Side-chain replacements in a minibinder against 2-keto-4-pentenoate hydratase

The target is 2-keto-4-pentenoate hydratase from Hyphomicrobiales.

Target sequence: MKLATLKNGSRDGKLVIVSRDLTRYTDASFLAPNLQAALDDWRRIFPHLTALADSLEIGSVPSSRFHEHDAHSPLPRAYQRLGGGDAFVGPRDPIELAGKTRDAKIEAAVAVIVADVAMGATADAAKDAIALVVLSADTDLDAGHSGTSALSPVAVTPDELGDAWDGAVHLPLQAGTRSIASVGWTSFPKLIADAASTRPLGTGAIVRGAVEALSVSLGDTLRVEMKDKSGHSIFGAIERQVGRFEPA

Starting binder sequence: SIIEKIEKKKEELIKAIKVLIMLIQILKENPDNREILLEHIESTIKKIAEVIKEIEEDEKKKKKKK

Here is the predicted structure of the unmutated complex.
């Protein structure tokens, strides 16, 4: 199934289920008010989300047009992240360059959102703890400030990747003009088990895979997405306009 | 075929009924979301009624052709 968080004026937003073709959504807030709350009770809530997602596909529940610009990060207030920045923004928020800076470095990757992972968990247990897959684009700013971190507007359960998922994502990441196949070299079960060897991971933790760096310049539009074998967008797009920060 | 079309719609009907049961159970346990749940329940009931009518029409076509 595919999940998103819609902007609603709150910091956590509203949990929705998105159709596989990314054209429609249904309100899932009656199951859990936000994605973190769903993840905190994942065993109970997951079957209900799945049933609602199936109902959206057959048109049996109320639906609205899904617009990616209305989506926030799937986890707007992620409490833990391994790899990447800590200043979370929406997938459509602009990159704002400070001062006379004209360029930014972008780290693009696949990431996963995990349920609880015990200290010393095996790779198999770590694989079973992967709740959702997302895309990540992290900005590094030269002015000595931490950059912003964006996730794709849509998070998916691993089954949405079909035979392209075995604990790694065997589809190229489209980032700017690049098609990055090396994202398939990250074994998330191994990465998670290694990270949990000395401490547990809590539900809702984001684990970033191997990064590919690229550069964007003032006036560019950063686009990061992944398409299935049929050429259809899986996660929607991180799409950020690179502009000058203009103080009021 | 018409037979495959009818069987696919019967599968959709069973799924819609299961979701309706789930929504009613959630409404009983969590009345704070009453308006959203009633909207989903109403939409699901409308879909069930539509699929029943479509099955009845397709069964009628099956009988007329063979």
């Amino acid at each position: 199934m595919k999940l998103a968080t819609l902007k609603n004026g709150s910091r956590d937003g509203k949990l929705v289920i998105v159709s596989r073709d990314l054209t429609r959504y249904t309100d899932a807030s009656f199951l859990a008010p936000n994605l973190q709350a769903a993840l905190d009770d994942w065993r109970r809530i997951f079957p209900h989300l799945t049933a609602l997602a199936d109902s959206l596909e057959i048109g049996s529940v109320p639906s609205s047009r899904f617009h990616e610009h209305d989506a926030h990060s799937p986890l707007p207030r992620a409490y833990q992240r391994l790899g990447g920045g800590d200043a979370f923004v929406g997938p459509r928020d602009p990159i704002e360059l400070a001062g006379k800076t004209r360029d930014a470095k972008i780290e693009a990757a696949v990431a996963v959102i995990v349920a609880d992972v015990a200290m010393g968990a095996t790779a198999d247990a770590a694989k079973d703890a992967i709740a959702l897959v997302v895309l990540s684009a992290d900005t590094d700013l030269d002015a000595g400030h931490s950059g912003t971190s964006a996730l794709s507007p849509v998070a998916v359960t691993p089954d949405e990747l079909g035979d392209a998922w075995d604990g790694a994502v065997h589809l190229p990441l489209q980032a700017g003009t690049r098609s990055i196949a090396s994202v398939g070299w990250t074994s998330f079960p191994k990465l998670i088990a290694d990270a949990a060897s000395t401490r547990p991971l809590g539900t809702g933790a984001i684990v970033r895979g191997a990064v590919e760096a690229l550069s964007v310049s003032l006036g560019d539009t950063l686009r990061v997405e992944m398409k299935d074998k049929s050429g259809h967008s899986i996660f929607g797009a991180i799409e950020r306009q690179v502009g000058r920060f203009e103080p009021a | 075929s018409i037979i495959e079309k009818i069987e696919k719609k019967k599968e959709e009907l069973i799924k819609a009924i299961k979701v309706l049961i789930m929504l009613i159970q959630i409404l009983k346990e969590n009345p704070d979301n009453r308006e959203i749940l009633l909207e989903h329940i109403e939409s699901t009931i409308k879909k069930i009624a539509e699929v029943i009518k479509e099955i009845e029409e397709d069964e009628k076509k099956k009988k007329k052709k063979k």

Every structure described here, and every gain, loss or tie in binding, is a computational estimate rather than a measurement.

The starting binder serves as the initial reference, and the first variant makes three replacements in it: M to I at position 22, E to V at position 39 and H to V at position 40. M22, in the binder's first helix, touches target H48. In the second helix, E39 touches target P62, while H40 hydrogen-bonds to target T26 and the backbone of D27 and rests against F30, V61 and P62. Computed against the reference, the combination is strongly negative for binding. No reliable bound arrangement emerges, so there are no new contacts to inspect. Valine lacks both the ring and the polar atoms of H40, which may matter, but the three effects cannot be separated.

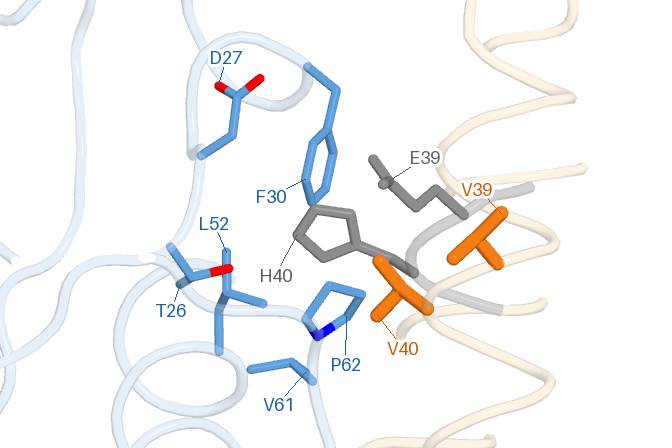
H to V at position 40 and E to V at position 39 near target T26, D27, F30 and P62, with old side chains in gray, new ones in orange and target residues in blue. The close-ups each come from a single predicted structure, whose polar contacts are dashed; only those that persist from model to model count as bonds in the text.

The next variant takes M to I at position 22 alone, changing the residue that meets target H48. After this replacement, the binder is predicted to lose affinity relative to the reference. I22 still touches H48, so the contacts do not explain the loss. The starting binder remains the reference.

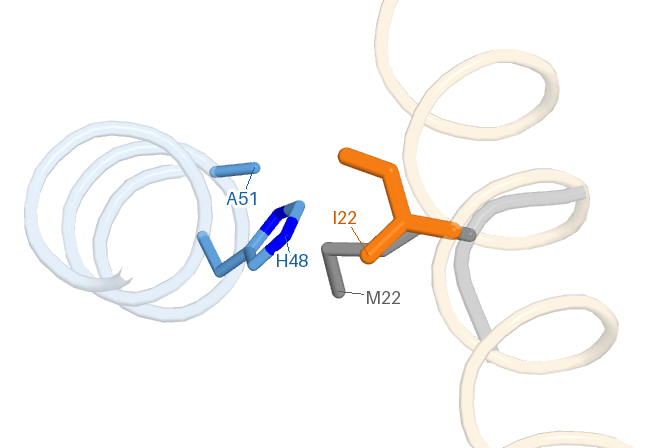
M to I at position 22, with target H48 and A51.

H to Y at position 40 changes the ring that lies against target F30, V61 and P62 and bonds to T26 and D27. This variant is expected to bind more strongly than the reference. Y40 keeps all those interactions and also reaches target L52. The larger aromatic side chain probably fills this mostly hydrophobic site more completely. The Y40 design becomes the reference.

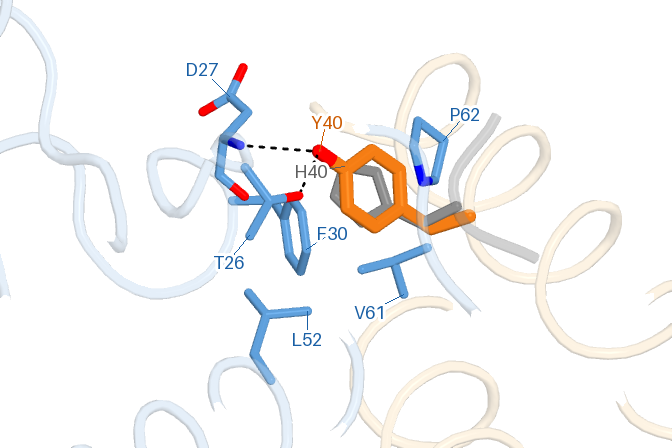
H to Y at position 40, with target T26, D27, F30, L52, V61 and P62.

Y to F at position 40 removes the hydroxyl from the residue that hydrogen-bonds to target T26 and D27. Against the target, this makes for an essentially unchanged binder in the predictions. F40 loses the hydrogen bonds but touches D27 and still meets F30, L52, V61 and P62; elsewhere, binder V19 loses contact with target S55. The tie suggests that the fit of the ring counts for more than the hydrogen bonds, whose benefit may be offset by the cost of taking a hydroxyl out of water. The reference keeps Y40.

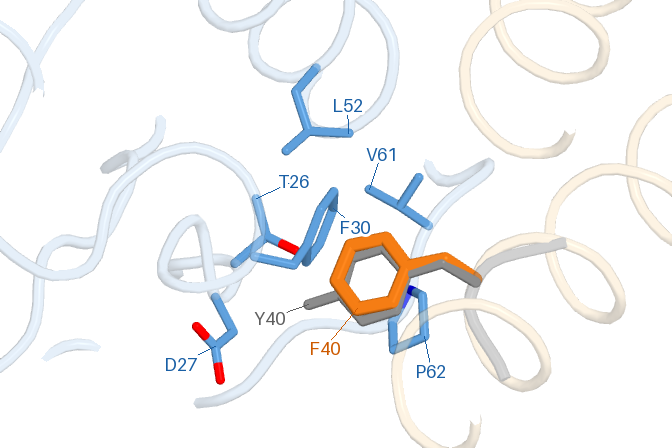
Y to F at position 40, with target T26, D27, F30 and L52.

Y to R at position 40 puts a flexible, charged side chain where the ring contacts target F30, L52, V61 and P62. Think of this as a large predicted downgrade to binding. R40 preserves the hydrogen bonds to T26 and D27 but no longer meets L52 or V61. Binder K15 gains contact with target I58, while binder V19, I36 and E39 separate from target A51, D27 and P62, respectively. Hydrogen bonds apparently cannot compensate for poor hydrophobic filling, and a partly buried charge may add to the cost. Y40 stays.

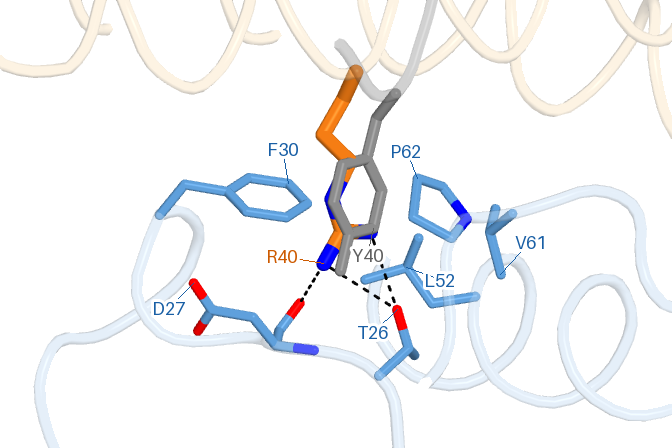
Y to R at position 40, with target T26, D27, F30, L52 and V61.

S to R at position 43 enlarges a small second-helix residue that hydrogen-bonds to the backbone of target S60 and touches P62. The computed effect on binding, relative to the reference, is strongly negative. R43 touches S60 and P62 without the hydrogen bond. Binder E29 and N33 form new bonds to target H48 and the F30 backbone, and V19 meets target D54, but binder E12, V19 and M22 lose their respective contacts with target I58, A51 and H48. Arginine is probably too large to sit beside this target loop without shifting the binder. S43 is retained.

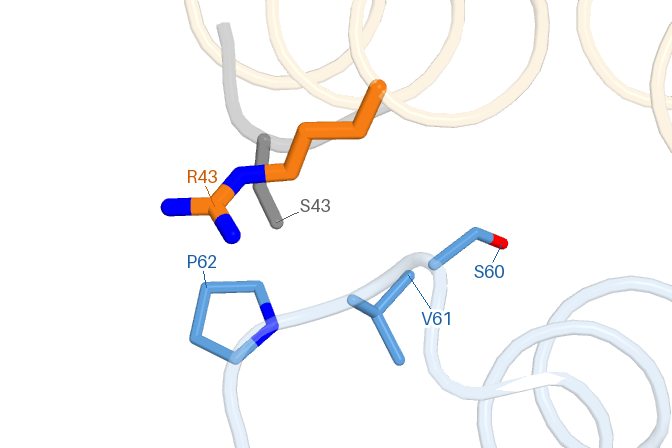
S to R at position 43, with target S60, V61 and P62.

M to I at position 22 is now made in the Y40 reference, where M22 touches target H48 and A51. After the replacement, the binder is predicted to show about the same affinity as the reference. I22 keeps only the H48 contact. The same replacement was unfavorable alongside H40, so its effect seems to depend on the rest of the interface. The reference keeps M22.

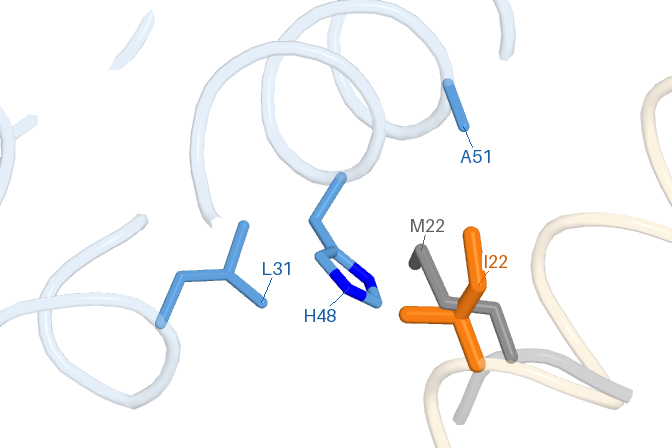
M to I at position 22, with target L31, H48 and A51.

Another variant combines Y to H at position 40, S to A at position 43 and K to G at position 62. Y40 occupies the site beside target F30 and L52, S43 bonds to the target S60 backbone, and binder K62 has no lasting target contact. This variant is expected to bind far more weakly than the reference. H40 keeps the bonds to T26 and D27 but misses L52, and A43 touches V61 and P62 without bonding to S60. G62 makes no steady contact, and binder I26 gains one with target F30. Histidine is already known to be less favored than tyrosine here, and the missing serine bond and glycine's tendency to destabilize helices could both contribute. Their shares are unresolved, and none of the three is kept.

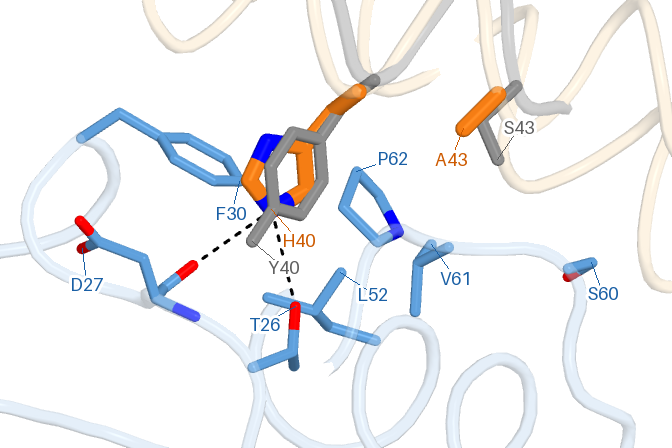
Y to H at position 40 and S to A at position 43, with target T26, F30, L52, S60 and P62.

T to V at position 44 alters a second-helix residue whose backbone hydrogen-bonds to the backbone of target S60. Against the target, this makes for a binder of about equal predicted strength. V44 keeps the bond, presumably because it involves no side-chain atoms and valine is close to threonine in shape. T44 remains in the reference.

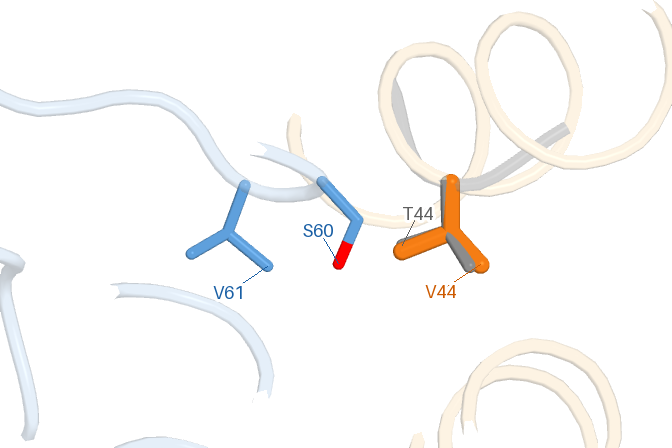
T to V at position 44, with target S60 and V61.

Y to I at position 40 substitutes a branched aliphatic side chain for the ring that spans target T26, D27, F30, L52, V61 and P62. Think of this as a severe downgrade to modelled binding. I40 touches only V61. Binder T44 gains a hydrogen bond to target S60, but binder E12, V19 and L23 lose contact with target I58, A51 and F30, respectively. Since phenylalanine serves and isoleucine does not, the site seems to need the reach and flat shape of an aromatic ring as well as hydrophobicity. Y40 stays.

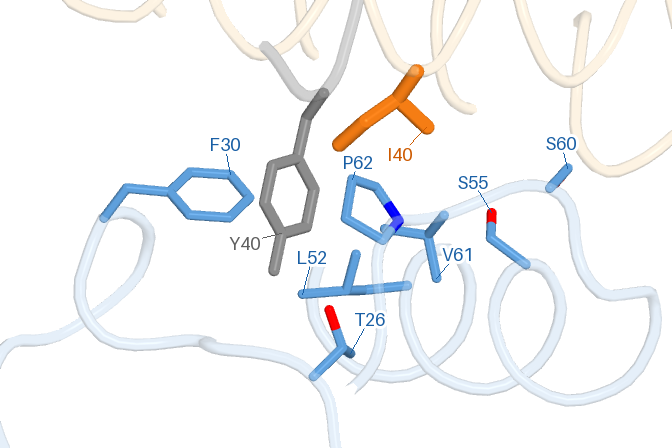
Y to I at position 40, with target T26, F30, L52, V61 and P62.

L to F at position 37 changes a second-helix residue that lies against target F30. Computed against the reference, the replacement is strongly negative for binding. F37 still touches F30, and the contacts offer no explanation, although the bulkier ring may fit poorly among its neighbors. L37 is retained.

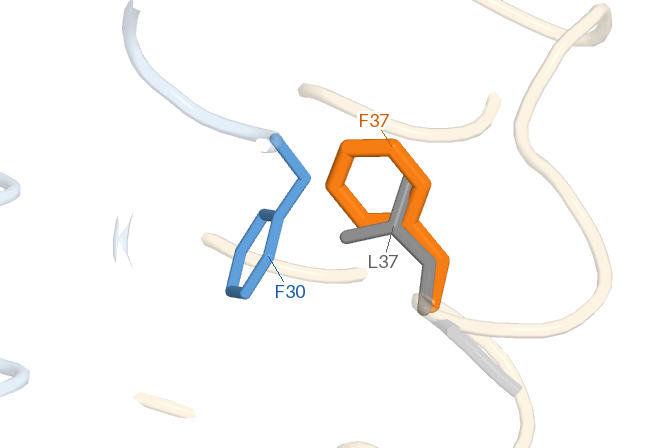
L to F at position 37, with target F30.

K to I at position 15 changes a first-helix residue that has no consistent contact with the target. After this replacement, the binder is predicted to gain affinity over the reference. I15 rests against target D54 and I58. A compact nonpolar side chain probably covers this part of the target helix, especially I58, better than a mobile lysine that favors water. The design with I15 and Y40 becomes the reference.

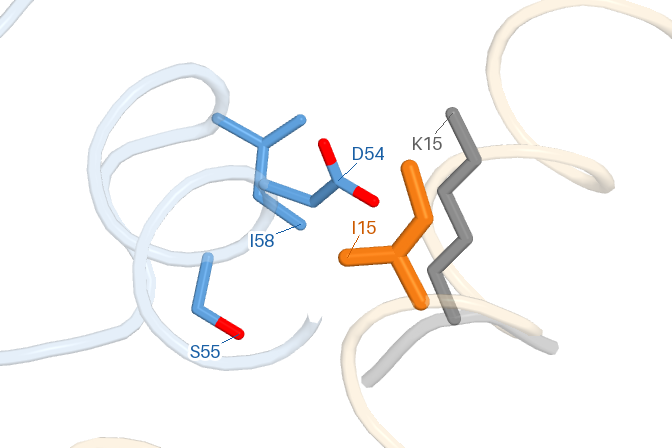
K to I at position 15, with target D54, S55 and I58.

Three first-helix replacements come together next: V to M at position 19, I to Q at position 21 and M to I at position 22. V19 touches target A51 and S55, I21 makes no stable target contact, and M22 touches target H48. This variant is expected to bind more strongly than the reference. M19 keeps A51 and S55 and extends to L52, the target residue that Y40 also meets. Q21 stays clear of the target, and I22 still touches H48. The longer reach of methionine is a plausible contributor, but no variant isolates it, so the gain belongs to the set. All three replacements enter the reference.

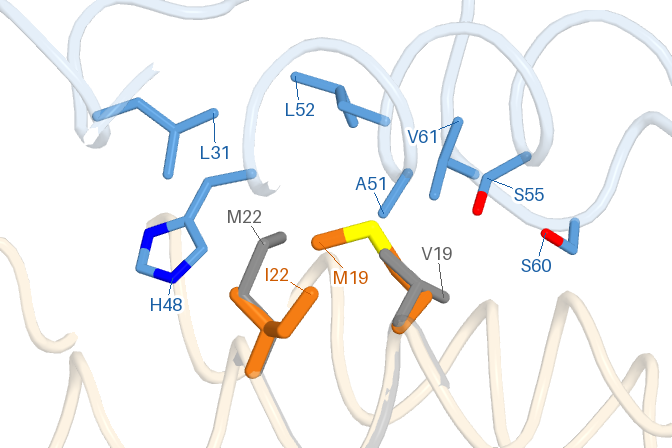
V to M at position 19 and M to I at position 22, with target H48, A51, L52 and S55.

E to F at position 12 places an aromatic ring where a first-helix glutamate touches target I58. Against the target, this makes for a worse binder in the predictions. F12 still contacts I58. Binder K47 loses its hydrogen bond to the I58 backbone, while binder T44 gains one to the target S60 backbone. The ring finds no new partner and may disturb the fit around I58. E12 is retained.

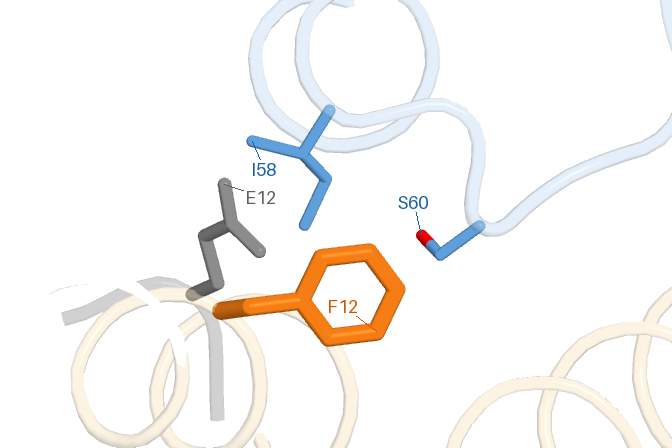
E to F at position 12, with target I58 and S60.

A further variant combines A to L at position 16, N to W at position 33 and I to Y at position 36. A16, in the first helix, only grazes target I58; N33, in the connecting loop, touches target F30; and I36, in the second helix, touches D27 and F30. Think of the set as a predicted downgrade to binding. L16 contacts I58, W33 meets F30, and Y36 adds a hydrogen bond to D27 while keeping the old contacts. Binder I26 and K47 gain contact with target F30 and I58, but Y40 loses target L52, S43 loses target P62, and K47 loses its bond to the I58 backbone. The added bulk may unseat the second helix, though no single replacement can be blamed. The reference is unchanged.

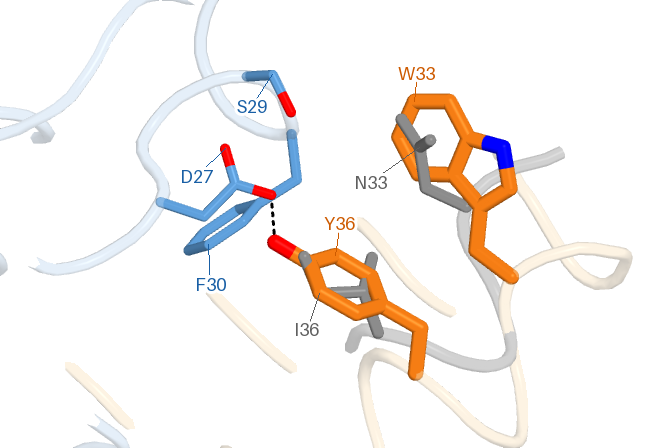
I to Y at position 36 and N to W at position 33, with target D27, S29 and F30.

I to L at position 22 exchanges the residue against target H48 for its isomer. Computed against the reference, the effect on binding is about flat. L22 also touches H48, and binder I26 gains contact with target F30. Side-chain branching appears to matter little here in this design, and I22 is kept.

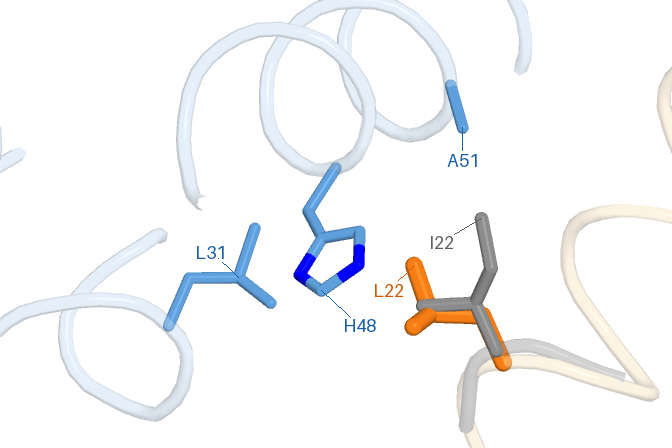
I to L at position 22, with target L31, H48 and A51.

The best design overall therefore carries I15, M19, Q21, I22 and Y40. Its interface is modelled with confidence, and its predicted binding is far better than that of the starting binder.

Final binder sequence: SIIEKIEKKKEELIIAIKMLQILIQILKENPDNREILLEYIESTIKKIAEVIKEIEEDEKKKKKKK

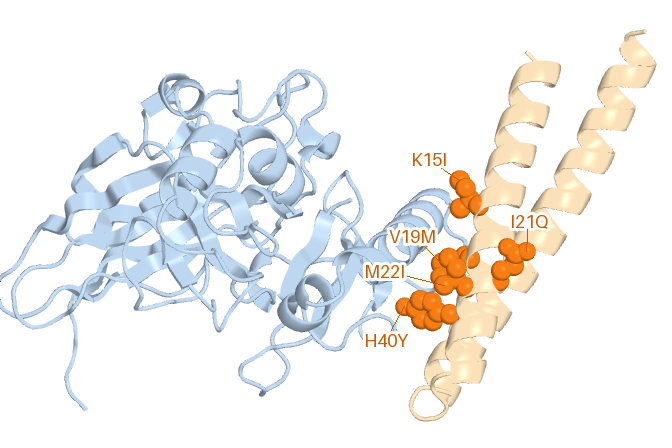
The whole final complex, with the target in pale blue, the binder in pale orange and the side chains that differ from the start as orange spheres.

Against this target, the predictions favor a large, uncharged aromatic ring at binder position 40, either tyrosine or phenylalanine, reaching target F30, L52, V61 and P62. Along the first helix they favor nonpolar side chains facing the target helix: isoleucine at 15 against D54 and I58, methionine at 19 against A51, L52 and S55 (supported only as part of a set), and isoleucine or leucine at 22 against H48. Binder L23, N33, I36 and L37 surround target F30. Beside the target's S60 loop, the favored design keeps a small serine at 43, accepts threonine or valine at 44, and uses K47 to bond to the I58 backbone. The predictions argue against arginine or isoleucine at 40, arginine at 43, phenylalanine at 12 or 37, and enlarging positions 16, 33 and 36 together.